# Side-chain substitutions in a minibinder against bS18 alanine N-acetyltransferase

The target is [ribosomal protein bS18]-alanine N-acetyltransferase from Actinomycetes, modelled with this sequence: MSTNLRIAEPSDLEAIISLEAVTFPEDPWSPLMISQELSSPVSRYWVAVGEDGTPLGYAGVRVGADQADVMTIGVHPDSRGRGVGAALLDTLMGRAADAGAVEMFLDVRPSNRAAIALYESRGFVEIGRRPRYFRNPVEEAIEMRAPLT

The starting design is a 93-residue minibinder: GLEEAKEILKKLYEKMLKLLKAAAKADDEKEIQKNRIKAVELQKEIKSLKDALREIIKESDDPDEIAEAEAMIAILKLMQRLIRRNVFRGARA

Folding the sequences together gives this model.
């Protein structure tokens, strides 16, 4: 099943809200925060869609000049293990590099072993920890960094 | 040169402190977004100063001047990390 990635548009708001609810059920971003992120001049979002247009996942990046941040990567539980997360991450890294960033940062739960493995495969390494960063459940964040050039 | 870079760094540091204070107080989505836009603009100024300092390092044959420019770049990198951690909160991968 092929996956197509495209830039998220305002018309994707409801689909992303639905993906958020199933991807991060314990601590989802609010609909207002998602709306603000989609319209932000400093962030860019992509959706991954199946052949029939079914939303499989979404991701966003913020570029702050020579540095970039992964804002989120969410993959529908039914679509995991199919390379959707990797395709989204590669898209964010490419966008950041094209915009002039030379390094990218992210924050990830230590319990999210699959995500950490993906990030490590793309050159991310741990550079620190942020205590009590995540909620529901409370967990520290592993701060990771990858070079983009 | 280097003395001009020091004055610019001082001004950027003051801008950062104002931004961090505003970010700590912000509690509605429009204020948060406004601060994030300001943070990107400040990151651009920080990058420009880092580039200028890199040119000083490239052209200098004075070890003390090089060391001071490198120290200033390290300070600017720390400022960028503080901005990312405090203004761009809410990120999760």
């Amino acid at each position: 099943m092929s996956t197509n990635l495209r830039i998220a548009e305002p018309s994707d708001l409801e689909a992303i809200i639905s993906l958020e609810a199933v991807t991060f059920p314990e601590d989802p971003w609010s609909p207002l925060m998602i709306s603000q992120e989609l319209s932000s001049p400093v962030s860019r979002y992509w959706v991954a869609v199946g052949e029939d247009g079914t939303p499989l996942g979404y991701a966003g990046v913020r570029v702050g000049a020579d540095q970039a941040d992964v804002m989120t990567i969410g993959v529908h539980p039914d679509s995991r293990g199919r390379g959707v997360g990797a395709a989204l991450l590669d898209t964010l890294m490419g966008r950041a590099a094209d915009a002039g960033a030379v390094e990218m940062f992210l924050d990830v739960r230590p319990s999210n072993r699959a995500a950490i493995a993906l990030y490590e495969s793309r050159g991310f390494v741990e550079i620190g920890r942020r205590p009590r960063y995540f909620r529901n459940p409370v967990e520290e964040a592993i701060e990771m960094r990858a070079p983009l050039t | 040169g280097l003395e001009e870079a020091k004055e610019i760094l001082k001004k950027l540091y003051e801008k950062m402190l104002k931004l961090l204070k505003a970010a700590a107080k912000a509690d509605d989505e429009k204020e948060i977004q406004k601060n994030r836009i300001k943070a990107v603009e400040l990151q651009k100024e920080i990058k420009s100063l880092k580039d200028a300092l890199r040119e000083i390092i490239k052209e200098s044959d004075d070890p003390d001047e090089i060391a001071e420019a490198e120290a200033m770049i390290a300070i600017l990198k720390l400022m960028q990390r503080l901005i990312r951690r405090n203004v761009f909160r809410g990120a999760r991968a």

The site combines acidic target residues (E20, E37, D66, D69, D107, E143) with arginines (R62, R130) and aromatic rings (F24, W29, Y119, Y133, F134). The binder's second helix runs past target E37, P41 and G64, its third helix faces target D69 and E143, and its C-terminal tail reaches among the aromatic residues.

All structures and binding outcomes described here are computed predictions, not measurements. Each round modifies the baseline, the best design so far, and is judged against it.

## Round 1: Q33->K/I37->E/F88->L

The Q33->K/I37->E/F88->L variant is predicted to be an impaired binder. Binder Q33 hydrogen-bonds to the backbone of target Q36, whereas lysine only grazes the surface. The new glutamate still meets target P41, placing charge against a nonpolar ring. Leucine retains contact with target R62, but binder G90 loses its backbone bond to target W29. Any of these changes may contribute, and the starting design remains the baseline.

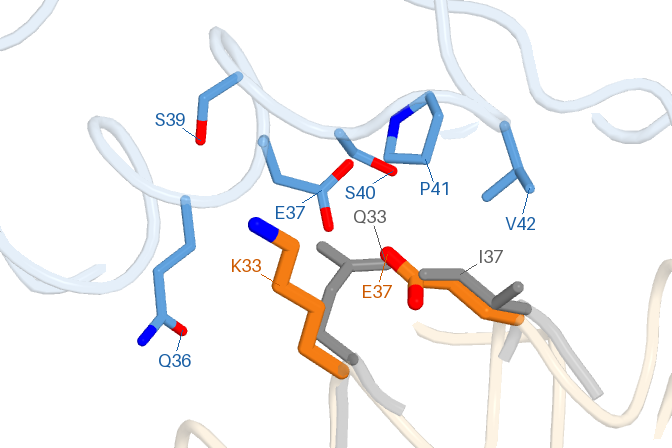
Q33->K/I37->E near target Q36, S40 and P41, with old side chains in gray, new ones in orange and target residues in blue. In every panel, a dashed line is a polar contact in that particular model; some don't hold up in repeat predictions, and the text doesn't count them.

## Round 2: Q43->R/K44->I/G90->D

Incorporating Q43->R/K44->I/G90->D is expected to boost affinity. Where binder Q43 simply rests against target G64, the longer arginine adds a hydrogen bond to target Q67 and a salt bridge to target D69, despite approaching target R62. Binder I44 keeps the contact with target A65, while binder D90 preserves the backbone bond to target W29 and reaches target M33. The salt bridge is a plausible contributor, though its effect is not isolated. All three substitutions enter the baseline.

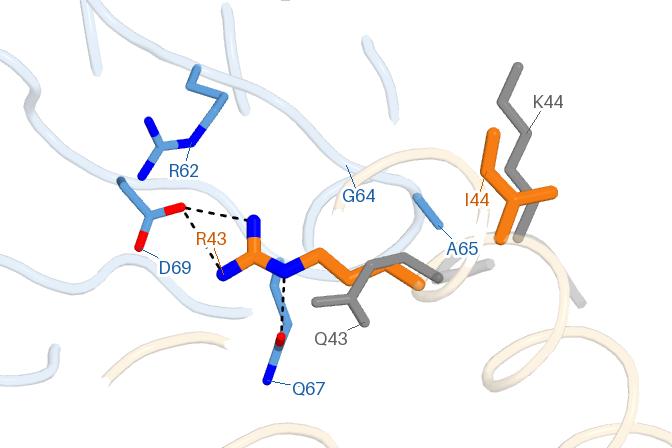
Q43->R/K44->I beside target R62, G64, A65, Q67 and D69.

## Round 3: Q33->E/K50->R/R81->Y

In this binder, Q33->E/K50->R/R81->Y reduces predicted binding. Binder E33 keeps a hydrogen bond to target S40 but brings negative charge near target E37. Tyrosine replaces the salt bridge from binder R81 to target E143 with a hydrogen bond, while binder R50 still pairs with target D66. A poorer match to the acidic surface seems likely, and the baseline stands.

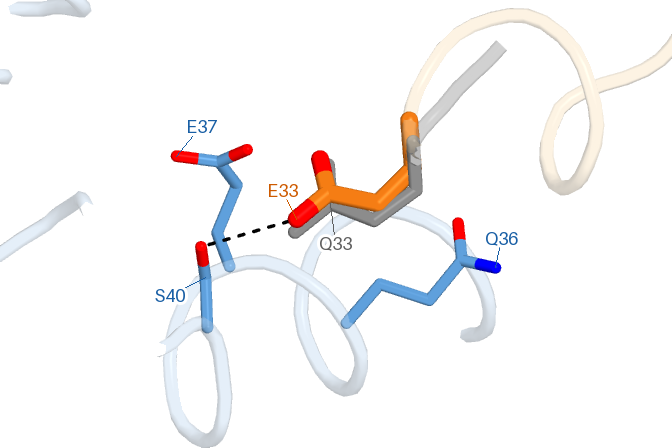
Q33->E beside target Q36, E37 and S40.

## Round 4: R84->Q/R85->D/A93->F

The computed verdict on R84->Q/R85->D/A93->F is a severely impaired binder. The variant cannot be placed reliably, so only the old contacts offer clues. Binder R84 forms salt bridges with target D69, D107 and E143, and binder R85 also pairs with the last of these. Neutralizing one charge and reversing the other probably suits this patch poorly. Phenylalanine may also crowd the space that alanine occupies beside target V70, L106 and Y119. Nothing is carried forward.

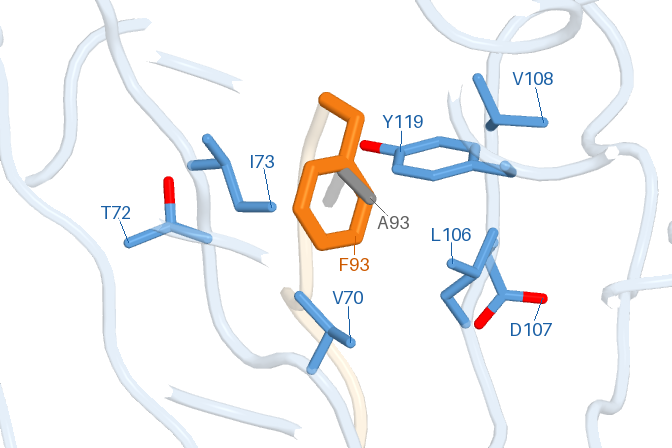
A93->F with target V70, L106, D107 and Y119.

## Round 5: F88->Q/A91->M/A93->W

Incorporating F88->Q/A91->M/A93->W is predicted to reduce affinity sharply. Tryptophan lies against target R135, abandoning alanine's nonpolar niche and its backbone bond to target D107, which suggests that the ring is too large. Binder Q88 only skims target R62, where phenylalanine rested. Although binder M91 gains contact with target W29, the set is discarded.

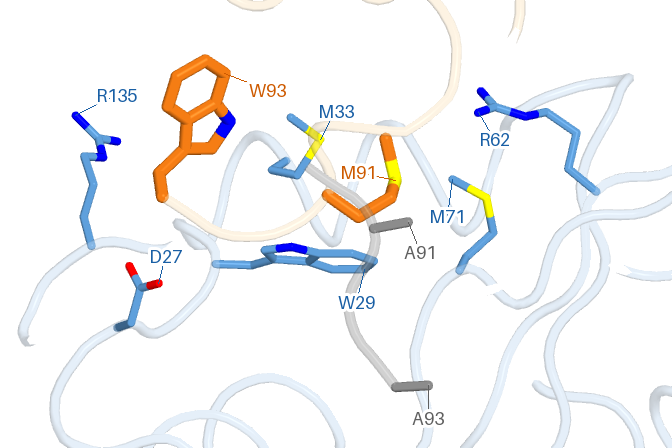
A93->W/A91->M near target W29, M71 and R135, with the old binder superimposed on the new pose.

## Round 6: K30->R/R81->P/D90->N

Here K30->R/R81->P/D90->N weakens modelled binding. Proline removes the bonds from binder R81 to target E143 and the backbone of target I127. Lacking an amide hydrogen, it may also strain the third helix. Binder N90 exchanges contact with target M33 for a backbone bond to target Y133, and binder position 30 stays peripheral. The baseline is unchanged.

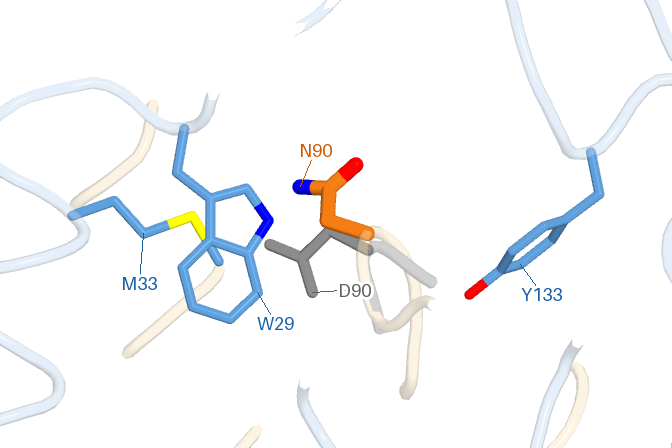
D90->N beside target W29, M33 and Y133.

## Round 7: R36->E/R84->K/R89->A

The R36->E/R84->K/R89->A variant is modelled as a poorer binder. Binder E36 pairs with target R62 but now confronts its former partner, target E37, with like charge. Binder K84 keeps the salt bridge to target D107 and loses those to target D69 and E143, plausibly because an amine cannot span acids as arginine's broad guanidinium group can. Binder A89 loses the backbone bond to target Y133. None is retained.

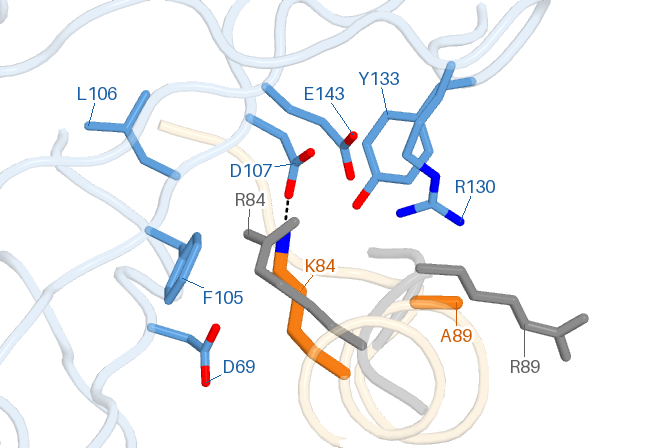
R84->K/R89->A with target D69, D107, Y133 and E143.

## Round 8: R43->T/F88->L/A91->E

Introducing R43->T/F88->L/A91->E is expected to lower affinity greatly. Threonine appears too short to reach target Q67 and D69. Binder E91 largely loses alanine's hold on target M71 and Y133, perhaps because a carboxylate suits those neighbours poorly. Leucine still meets target R62, but binder R92 loses contact with target T72 and F134. The baseline is kept.

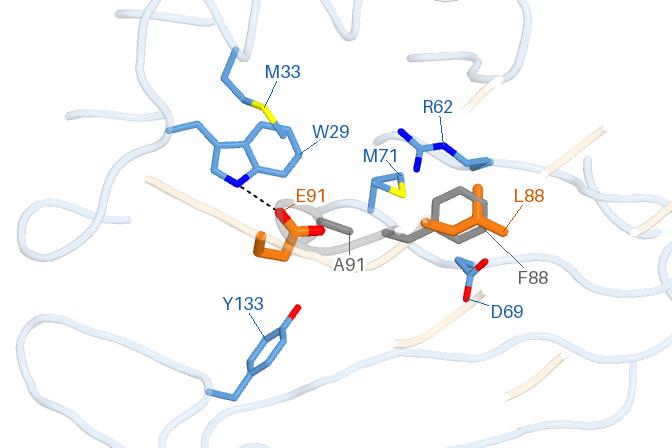
A91->E/F88->L near target R62, M71 and Y133, with the old binder superimposed on the new pose.

## Round 9: I37->M/F88->S/R92->Y

In this binder, I37->M/F88->S/R92->Y strongly reduces predicted binding. Binder R92 normally lies against target F24, W29 and F134 while pairing with target E20, a setting well suited to a long, flat cation. With tyrosine the pose shifts, and its backbone bonds to target I73 and V75 instead of M71. Serine gives up the contact with target R62, and methionine moves from target P41 to V42. Binder R89 takes over target E20, apparently without compensating, and the variant is dropped.

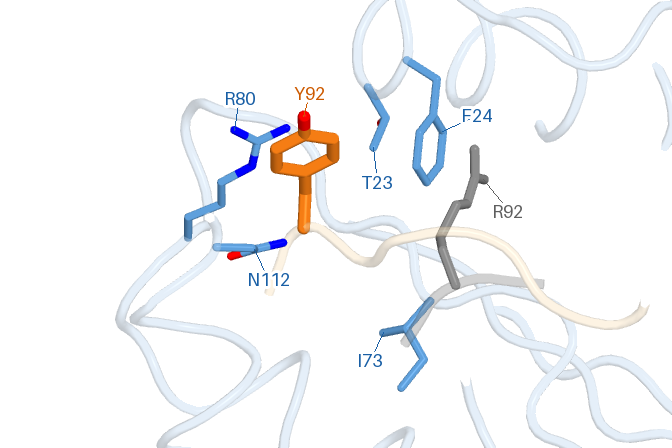
R92->Y near target T23, F24, I73 and R80, with the old binder superimposed on the new pose.

## Round 10: F88->H/R92->F/A93->I

For F88->H/R92->F/A93->I, the prediction is an impaired binder. An aromatic residue at binder position 92 again accompanies a shifted pose and forfeits that position's salt bridge to target E20. Isoleucine settles against target A114, A115 and L118, away from alanine's niche, and histidine bonds to target D107. These contacts seem not to repay those lost, so the baseline holds.

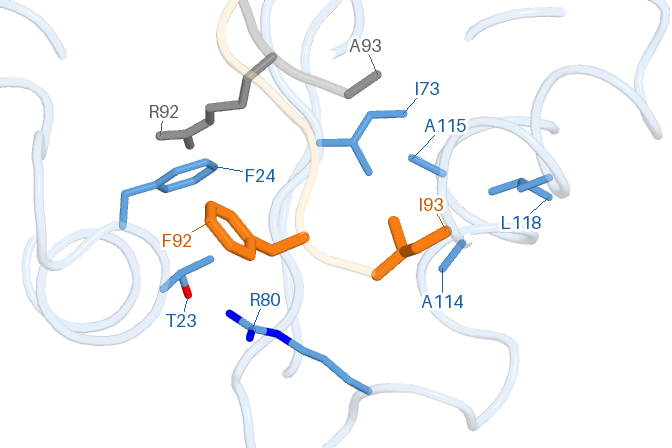
R92->F/A93->I near target F24, R80, A114 and L118, with the old binder superimposed on the new pose.

## Round 11: R36->K/R85->F/R89->K

Incorporating R36->K/R85->F/R89->K is predicted to raise affinity. Binder R85 pairs with target E143 but sits close to the positive target R130. Phenylalanine gives up that salt bridge and rests against target R130, keeping the backbone bond and possibly replacing repulsion with a cation–π attraction. Binder K36 preserves the salt bridge to target E37, and binder K89 the backbone bond to target Y133. Their separate contributions are unknown, and all three join the baseline.

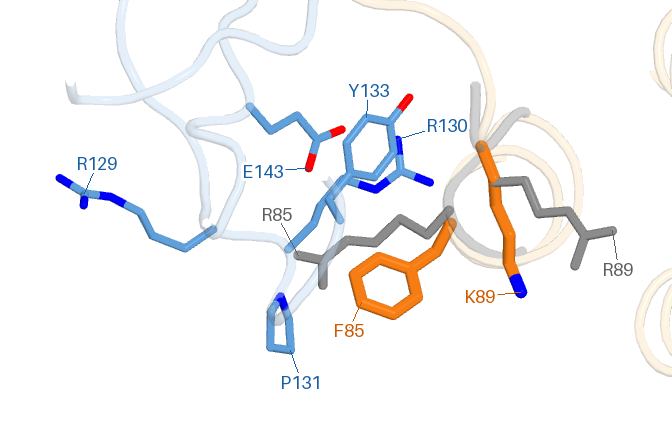
R85->F/R89->K with target R129, R130, Y133 and E143.

## Round 12: D27->K/K30->E/F88->Y

On this baseline, D27->K/K30->E/F88->Y reduces computed binding. Binder positions 27 and 30 make little or no target contact before or after. Tyrosine keeps phenylalanine's contacts with target R62 and R130 and also reaches target D69. The contacts do not explain the decline, and the set is not adopted.

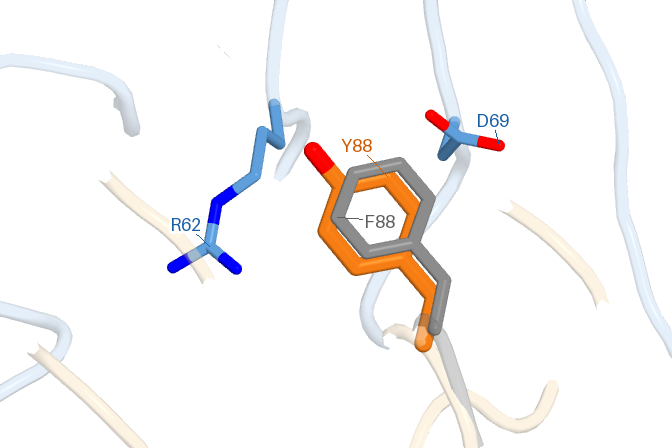
F88->Y beside target R62 and D69.

## Round 13: K47->E/K50->R/F88->L

The K47->E/K50->R/F88->L variant is predicted to be a much weaker binder. Binder R50 and L88 keep their predecessors' partners, but binder E47 places negative charge beside target D66. Along the same helix, binder K36 loses its salt bridge to target E37, and binder I37 leaves target P41. Repulsion may be unsettling this helix, although the smaller side chain at binder position 88 could also matter. The baseline stays.

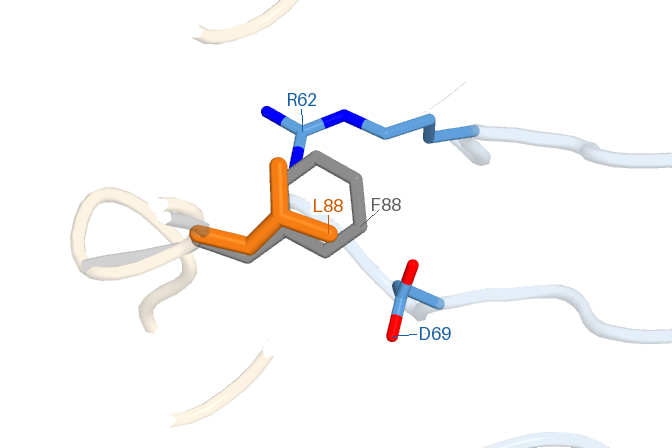
F88->L beside target R62 and D69.

## Round 14: K30->E/F88->Y/A91->M

Introducing K30->E/F88->Y/A91->M is expected to reduce affinity. Binder E30 remains at the margin, while binder Y88 and M91 keep the earlier contacts and both reach target D69. Binder A93 loses contact with target V70, hinting that added bulk disturbs the tail's fit. These substitutions are set aside.

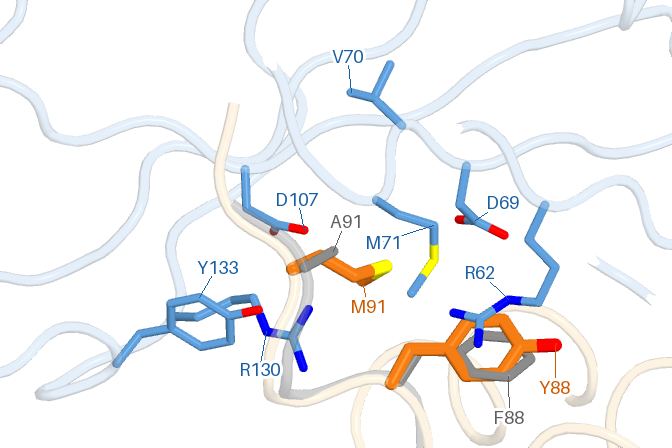
A91->M/F88->Y with target R62, D69, V70, M71 and Y133.

## Round 15: E29->F/F88->G/A91->Y

In this binder, E29->F/F88->G/A91->Y greatly weakens modelled binding. Binder F29 trades a hydrogen bond to target S30 for broader contact along target L32, M33 and Q36. Glycine removes the ring beside target R62, which binder Y91 now contacts instead. A more flexible, rearranged tail may be responsible, but the contacts do not clearly explain so large a loss. The baseline is retained.

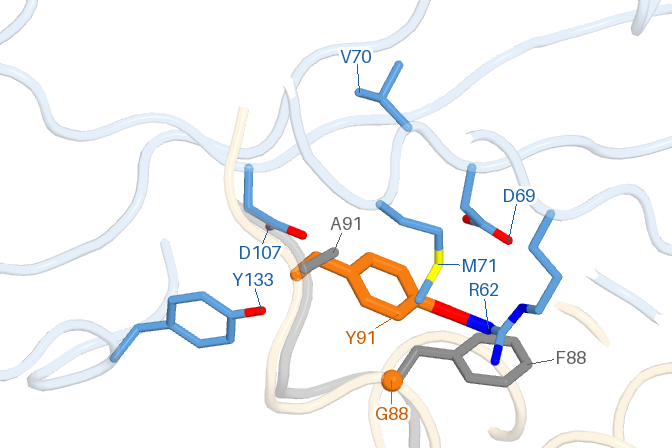
A91->Y/F88->G with target R62, D69, M71 and Y133.

## Round 16: Q33->N/V40->I/R84->H

The prediction for Q33->N/V40->I/R84->H is a severely impaired binder. Histidine, shorter than arginine and mostly neutral, offers only hydrogen bonds to target D69 and E143 and loses target D107. Asparagine, one methylene shorter than glutamine, loses the bonds to target E37 and S40. These losses probably outweigh the added contact between binder I40 and target G64. Nothing enters the baseline.

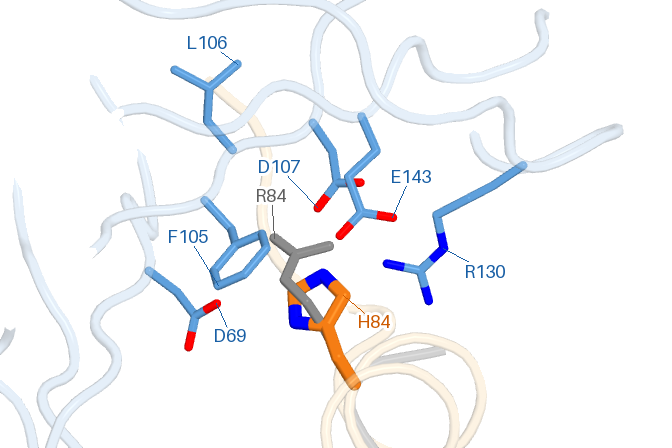
R84->H with target D69, F105, D107 and E143.

## Round 17: I44->F/R81->N/A93->M

Incorporating I44->F/R81->N/A93->M is predicted to cut affinity sharply. Binder F44 makes fuller contact with target G64 and A65, but binder N81 loses the salt bridge to target E143. Methionine touches target I73 and Y119 while giving up target V70, L106 and the backbone bond to target D107. Lost charge and excess bulk may both contribute, and the variant is rejected.

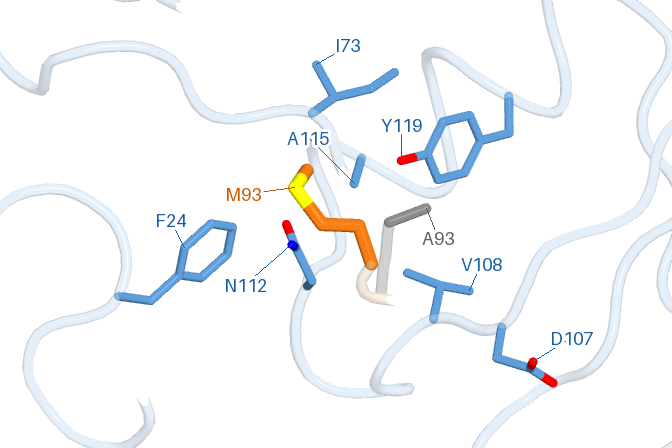
A93->M with target I73, D107 and Y119.

## The resulting design and what the target favors

The best design comes from round 11 and carries R36->K/Q43->R/K44->I/R85->F/R89->K/G90->D. It is predicted to bind far better than the starting design.

Its sequence is: GLEEAKEILKKLYEKMLKLLKAAAKADDEKEIQKNKIKAVELRIEIKSLKDALREIIKESDDPDEIAEAEAMIAILKLMQRLIRFNVFKDARA

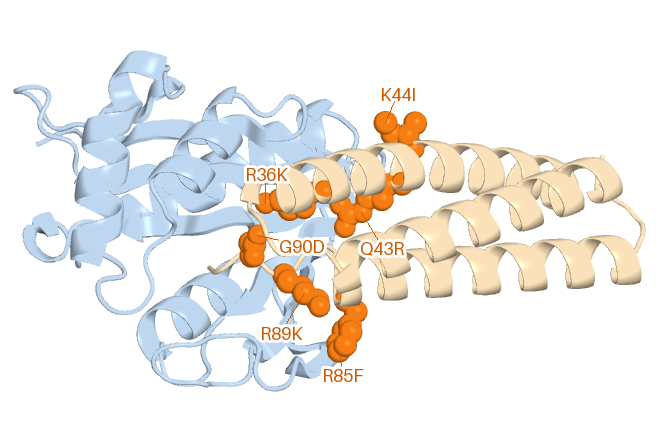
The final complex, with the target in pale blue, the binder in pale orange and side chains that differ from the start as orange spheres.

Because substitutions always come in groups, preferences at single positions are inferences. On the binder's helices, the predictions favor long cations facing target acids: R43 at target D69, R81 at target E143, and R84 among target D69, D107 and E143. Lysines serve at binder position 36, beside target E37, and at 47 and 50, beside target D66. Binder Q33 supplies a neutral hydrogen-bonding group with sufficient reach, and binder I37 and V40 cover target P41 and V42. Next to target R130, the favored design has an aromatic ring at position 85.

In the binder's tail, the predictions favor F88 against target R62, R92 between target E20 and the neighbouring aromatic rings, and small residues at 91 and 93, with backbone bonds to target W29, M71, D107 and Y133 intact. They disfavor acids at binder positions 33, 36 and 47, shorter or neutral replacements for binder R43, R81 and R84, aromatic replacements for binder R92, and added bulk at either tail alanine.